Designing a minibinder for a nitrite reductase small subunit

The target is the small subunit of an NAD(P)H nitrite reductase from Gammaproteobacteria, or possibly one domain of it. Its binding site combines strands, short helices and loops.

Target sequence: MDRIMSEHSSWISVGKRGDLVPGAGVGARVGQQQIAIFWLEESPEQLYATANLCPFAGVNIIARGIVGDIGGEPVVASPLHKEHFSLLDGRCFEHPEVSLPIWQARLQGDDLQVREPEIMQLLVS

Starting binder, 66 residues: PKAFIFPQSQYKPKKPNPNKPKVELSFYNPPSGKEKTVEADANDPEEIIAAIKELDAFMEEVIAAQ

Structure prediction before any mutation:
Amino acid sequence: MDRIMSEHSSWISVGKRGDLVPGAGVGARVGQQQIAIFWLEESPEQLYATANLCPFAGVNIIARGIVGDIGGEPVVASPLHKEHFSLLDGRCFEHPEVSLPIWQARLQGDDLQVREPEIMQLLVS
Amino acid sequence: PKAFIFPQSQYKPKKPNPNKPKVELSFYNPPSGKEKTVEADANDPEEIIAAIKELDAFMEEVIAAQ
């Protein structure tokens, strides 16, 4: 059976549990990419991560956004232009043709880890 | 280190000035203890964008100096 769909992506350590801010975003730099990490609740390890670059403003501002909820879906609002992005799939509610890249985030014990999405693997022939 | 975290900066109004409201944008890197704060006109998106770019440049300095 072919295992090329297994979890081959590497988790990257970016910080610690204590670096997270409940109900808010923090930024992280991974290689040349800047990402935003959000912790929505104090108890559960409900972490979300996105690119930090706002496609409308052209600057790394998403981690400074306001976390909220639209119809039960977690979102972050740009503090500059009020666009709302889904923390689940990155789509912009005001401009559905635009989206943020979504990353994965988790806590392994005290270690805060992120993983880049697998989209680049679809380009391989 | 190739990766590091910084806390969310606030869009926080300074003491009110009805003619020129301000926001304060900050960067703090816990492992290095380095921090920087930039003020911008709350009603001027280009000034806010410039402030973010200044903080990003400071971040690059922190990374390079580590």
């Amino acid at each position: 059976m072919d295992r090329i769909m297994s979890e081959h992506s590497s988790w990257i350590s970016v910080g610690k549990r204590g670096d997270l801010v409940p109900g808010a975003g923090v930024g992280a730099r991974v290689g040349q990419q800047q990402i935003a990490i959000f912790w929505l609740e104090e108890s559960p390890e409900q972490l979300y991560a996105t690119a930090n670059l706002c496609p409308f403003a052209g600057v790394n501002i998403i981690a400074r956004g306001i976390v909220g909820d639209i119809g039960g879906e977690p979102v972050v609002a740009s503090p500059l232009h009020k666009e709302h992005f889904s923390l689940l799939d990155g789509r912009c509610f005001e401009h559905p043709e635009v989206s943020l890249p979504i990353w994965q985030a988790r806590l392994q014990g005290d270690d805060l880890q992120v993983r880049e999405p697998e989209i680049m693997q679809l380009l391989v022939s | 280190p190739k990766a590091f975290i910084f806390p969310q900066s606030q869009y926080k109004p300074k003491k009110p000035n009805p003619n020129k409201p301000k926001v304060e944008l900050s960067f703090y890197n816990p492992p290095s203890g380095k921090e920087k704060t930039v003020e911008a006109d709350a009603n001027d998106p280009e000034e806010i964008i410039a402030a973010i770019k200044e903080l990003d440049a400071f971040m690059e300095e922190v990374i390079a100096a580590q």

The binder's first strand pairs with the target backbone at G27 and R29, while its helix lies across target V59, I61, L80 and R29. All structures here are generated by a model, and the effects on binding are predicted from those interfaces rather than measured. Each trial is compared with the reference, the best design so far.

Problem: Binder P7, in the first strand, only grazes target V26. What does P7->R do?

Solution: It is predicted to boost binding and becomes the reference. Arginine reaches lightly to target G18, D19, V21 and V26. Its positive charge probably suits the acidic D19, and removing proline may also favor the strand.

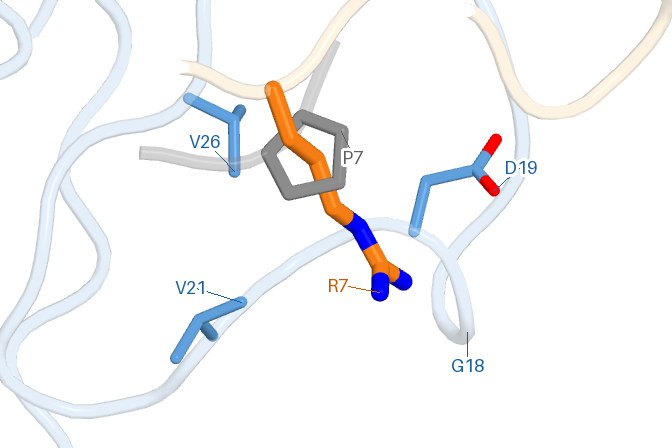
P7->R beside target G18, D19, V21 and V26, with the old side chain gray, the new one orange and target residues blue. Here and below, any dashes link polar atoms that lie close in one sampled model; the description keeps to bonds found in a majority of the models.

Problem: Binder M59, on the helix, rests against target Q34. How does M59->Y fare?

Solution: It ranks worse and is dropped. Tyrosine touches Q34 and hydrogen-bonds to target R29, so the contacts do not explain the decline. A rigid ring may fit less easily than flexible methionine.

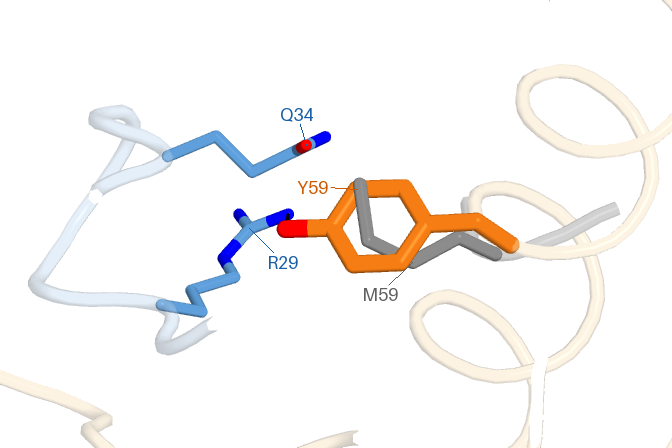
M59->Y with target R29 and Q34.

Problem: Binder F6 pairs its backbone with target G27 and lies against G27, A28 and Q34. What follows from F6->K?

Solution: The ranking is about level, so F6 stays. Lysine gives up A28 but hydrogen-bonds to Q34 and preserves the backbone pairing, which may matter more than the ring.

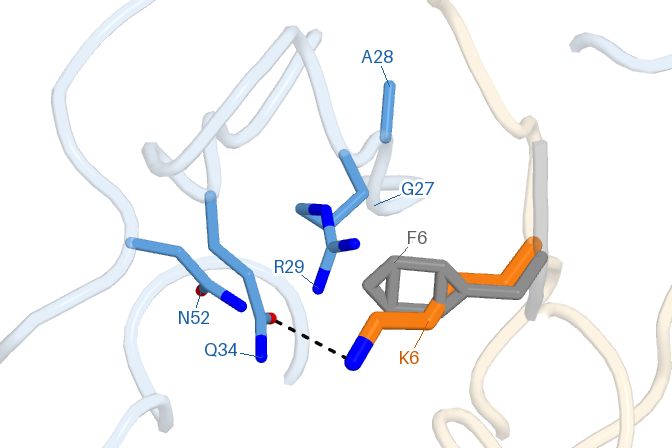
F6->K among target G27, A28, R29, Q34 and N52.

Problem: Binder A42 sits in a loop with no lasting target contact. Does A42->L matter?

Solution: It is expected to hurt and is discarded. Leucine does not engage the target either, so contacts offer no explanation. The extra bulk might disturb the binder's own fold.

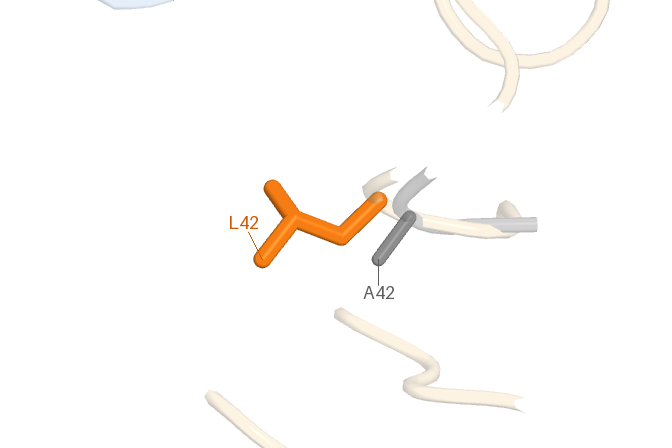
A42->L, with no target residue near enough to draw.

Problem: Binder I63, near the helix's end, leans on target R29. What about I63->M?

Solution: Predicted binding is essentially unchanged, and isoleucine remains. Methionine also meets R29, suggesting that either nonpolar side chain can cover the arginine's hydrocarbon stem.

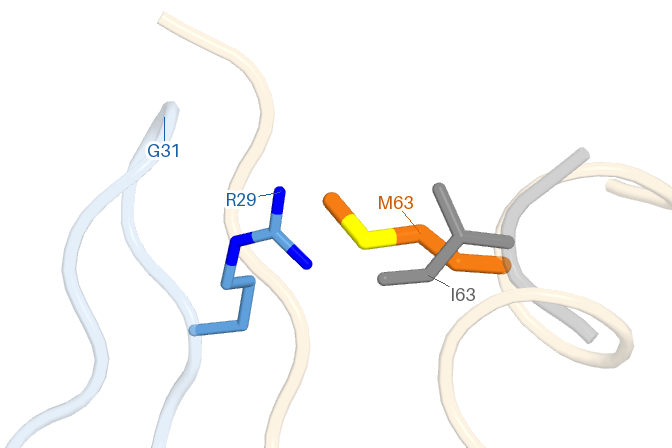
I63->M near target R29 and G31.

Problem: Binder M59 contacts target Q34 in the reference. What is the effect of M59->H?

Solution: It ranks far worse and is rejected. Histidine still touches Q34, while binder A3 loses target V14 and binder I5 gains a backbone hydrogen bond to it. As with tyrosine, a ring may sit awkwardly here, though the contacts hardly explain so large a drop.

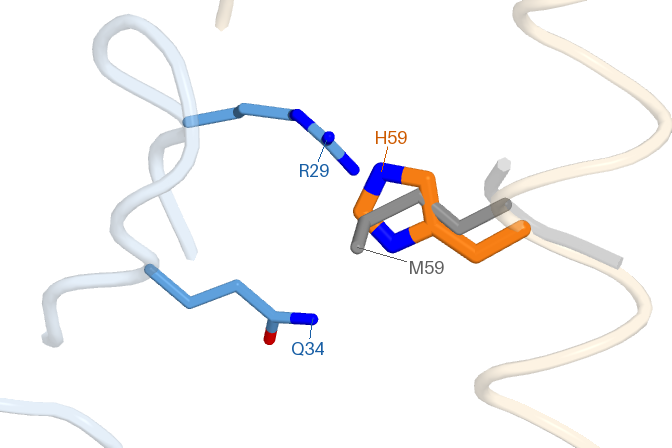
M59->H with target R29 and Q34.

Problem: Binder L55, on the helix, just brushes target R64. How does L55->V compare?

Solution: It probably ranks worse, so leucine is kept. Valine makes the same faint contact. Any cost may be internal, since valine is shorter and less suited to helices.

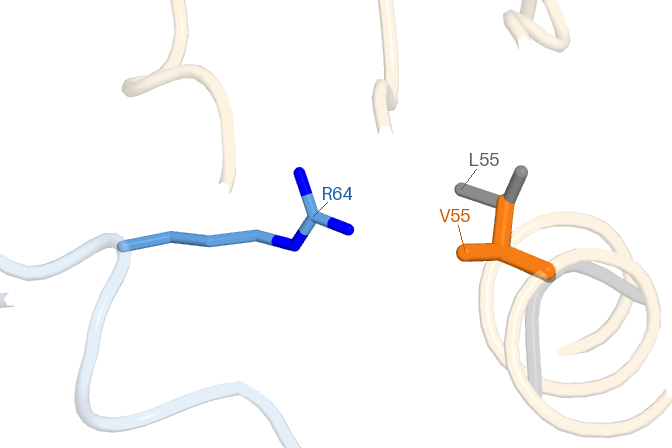
L55->V near target R64.

Problem: Binder Q10, in the first strand, makes only glancing contact with target R64. What happens with Q10->M?

Solution: This substitution is expected to help and joins the reference. Methionine settles against target R64 and P79, and binder Q8 gains target A63, although binder L25 loosens from R64. A flexible nonpolar chain likely suits the proline ring and arginine stem better than an amide does.

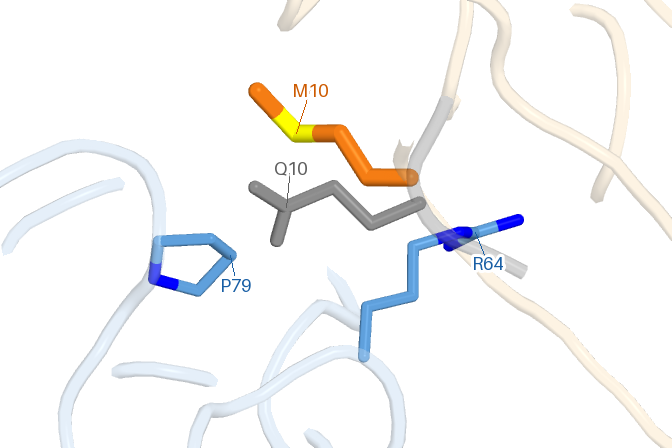
Q10->M with target R64 and P79.

Problem: Binder F27, in the second strand, has no persistent contact with the target. What does F27->L bring?

Solution: It ranks better and is carried forward. Leucine itself only skims target R64, but binder Q8 now meets target G27 and hydrogen-bonds to Q34. Binder A3 gains target V30, while F6 loses its side-chain contacts. The benefit seems indirect, with the smaller residue perhaps letting the first strand settle differently.

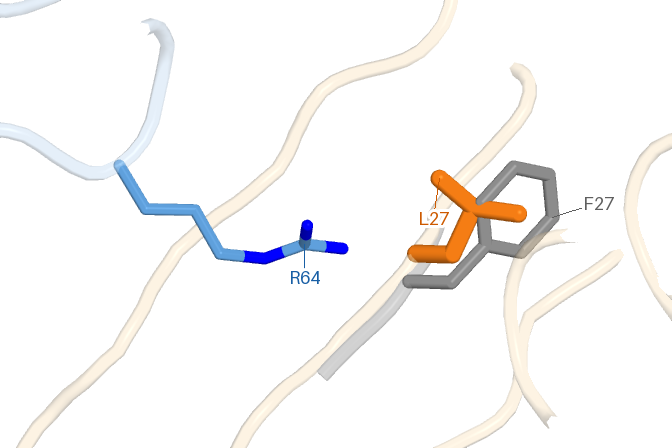
F27->L near target R64.

Problem: Binder E60, on the helix, forms a salt bridge with target R29. What comes of E60->Q?

Solution: The prediction hardly moves, and E60 is retained. Glutamine hydrogen-bonds to R29 instead, so the negative charge appears dispensable.

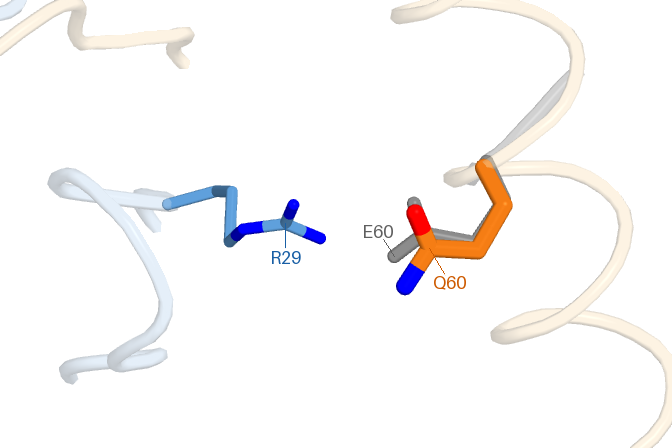
E60->Q with target R29.

Problem: Starting from the same salt bridge between binder E60 and target R29, how does E60->V do?

Solution: It ranks about even and is not adopted. Valine scarcely reaches R29 and has no polar group to offer it. The bridge probably adds little, perhaps because water competes for both charges.

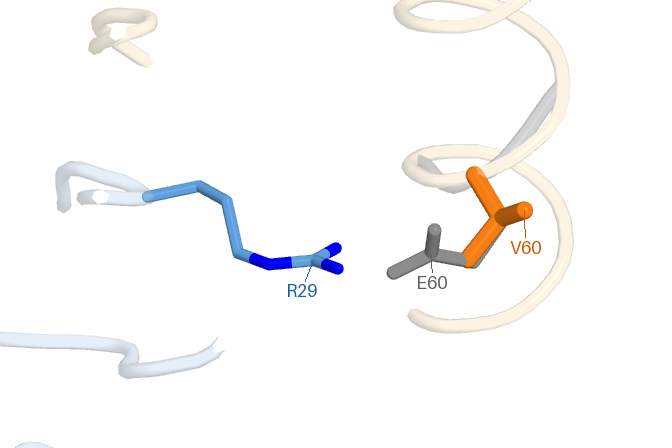
E60->V with target R29.

Problem: Binder P1, at the chain's tip, touches target I12. What does P1->K change?

Solution: No real difference in binding is predicted, so proline stays. Lysine holds no stable contact with the target, suggesting that the I12 contact is peripheral.

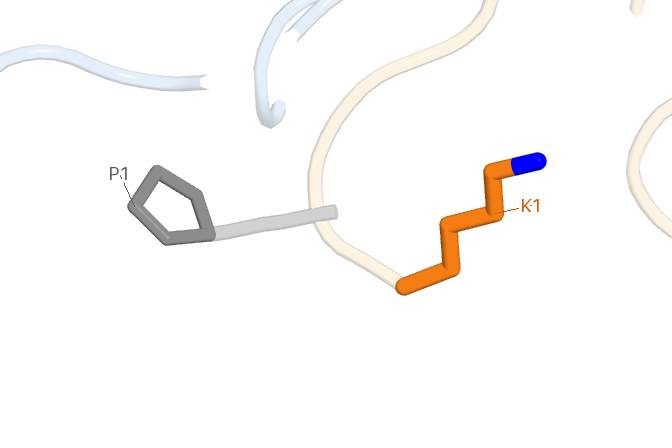
P1->K, with the old binder laid onto the new pose and no target residue near enough to draw.

Problem: Binder L27 lightly touches target R64. How does L27->Y rank?

Solution: It ranks worse, and leucine remains. Tyrosine finds no steady partner on the target. Binder F6 returns to target G27 and A28 while Q8 leaves G27, partly reversing the earlier rearrangement. With both phenylalanine and tyrosine trailing leucine, an aromatic ring may be too bulky here.

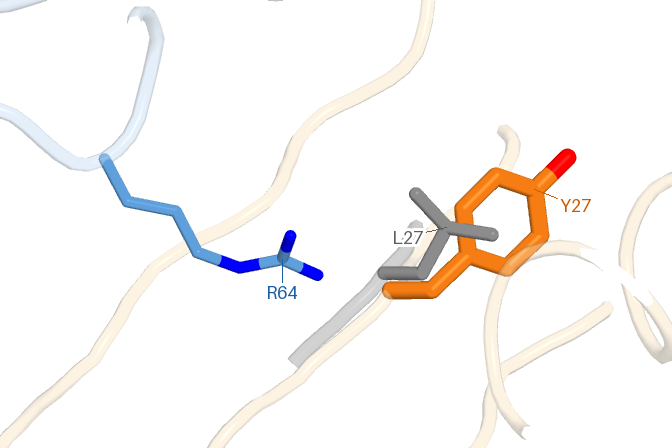
L27->Y near target R64.

Problem: Binder K2, just before the first strand, makes a backbone hydrogen bond with target G31. What is expected of K2->R?

Solution: The designs rank alike, and K2 is kept. Arginine preserves both the charge and the backbone bond, so the target probably senses little difference.

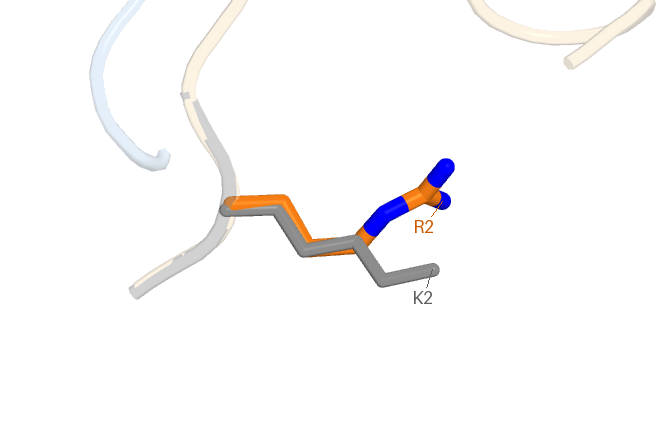
K2->R, with no target residue near enough to draw.

Problem: Binder I48, on the helix, lies against target L80. What results from I48->T?

Solution: It is predicted to be roughly neutral and is not carried forward. Threonine still contacts L80, perhaps because its branched shape and methyl group mimic enough of isoleucine.

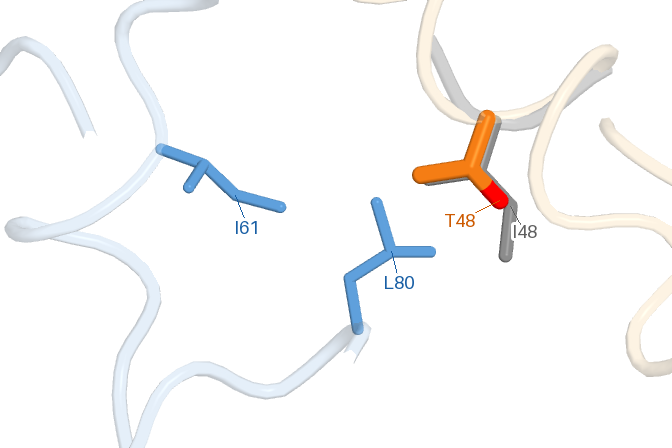
I48->T near target I61 and L80.

Problem: Binder I63 rests on target R29. How does I63->E turn out?

Solution: It is predicted to diminish binding sharply and is rejected. Glutamate forms a salt bridge with R29, while binder I5 loses target V14. Since methionine is tolerated, nonpolar cover probably matters more here than charge pairing. Repulsion from binder E60 may add to the cost.

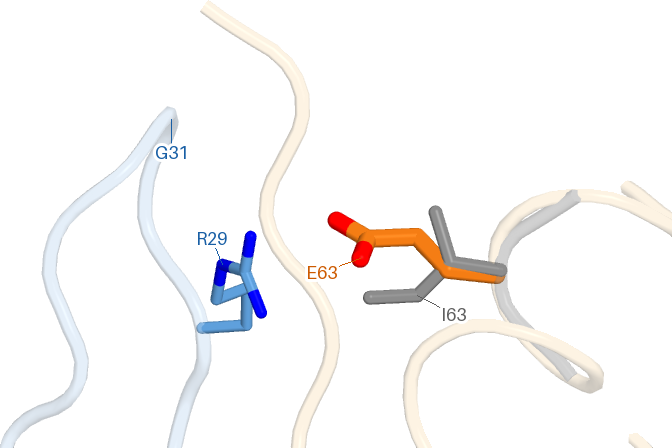
I63->E near target R29 and G31.

Problem: Binder L25, in the second strand, is in slight contact with target R64. What does L25->K do?

Solution: It ranks far worse, so L25 stays. Lysine has no lasting target contact, and binder Q8 loses target G27 and Q34 as F6 moves back onto G27 and A28. A positive charge near R64 may be repelled, or leucine may be needed to support the binder's core.

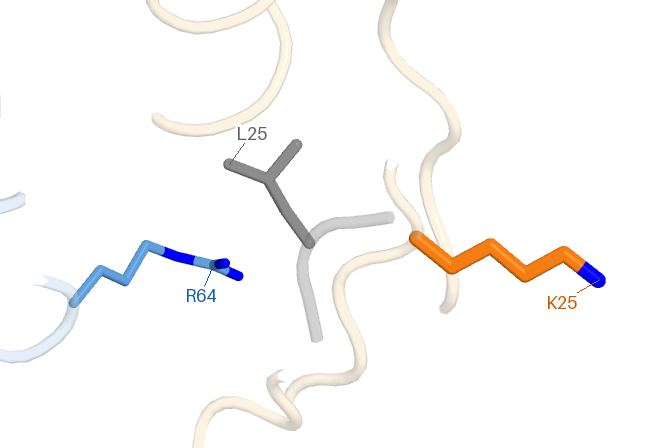
L25->K near target R64.

Problem: Binder M59 now lies against target R29 and Q34. What is the outcome of M59->A?

Solution: Predicted binding stays about the same, and methionine is retained. Alanine gives up both contacts. The penalties for tyrosine and histidine therefore seem to come from introducing a ring rather than from losing methionine.

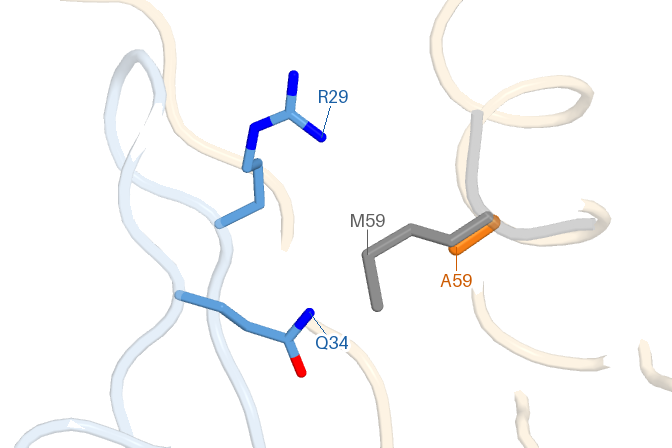
M59->A with target R29 and Q34.

The best design overall carries P7->R/Q10->M/F27->L. It ranks far better than the start, and its interface is predicted with confidence.

Final binder: PKAFIFRQSMYKPKKPNPNKPKVELSLYNPPSGKEKTVEADANDPEEIIAAIKELDAFMEEVIAAQ

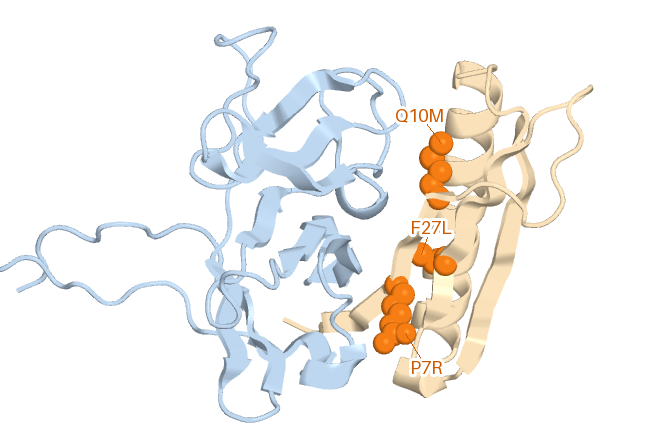
The final complex, with the target pale blue, the binder pale orange and side chains that differ from the start as orange spheres.

The predictions favor a binder whose first strand carries much of the interface, with K2, F4 and F6 pairing through the backbone with target G31, R29 and G27. Arginine is favored at binder position 7, where in the final model it hydrogen-bonds to the backbone of target G18 and D19. So is nonpolar methionine at 10, against target R64 and P79. Between them, binder Q8 hydrogen-bonds to target Q34, N52 and R64, though it is never itself substituted.

Leucine is preferred at binder 25 and 27, and probably at 55, apparently for support more than direct contact. On the helix, binder I49 and I52 cover the hydrophobic patch formed by target V59, I61 and L80, while position 63 favors a nonpolar side chain against R29. Binder positions 1, 2, 6, 48 and 60 tolerate the alternatives tried.

The predictions argue against aromatic rings at binder 27 and 59, leucine at 42, lysine at 25 and glutamate at 63. Around target R29 in particular, a new hydrogen bond or salt bridge is no guarantee of better predicted binding.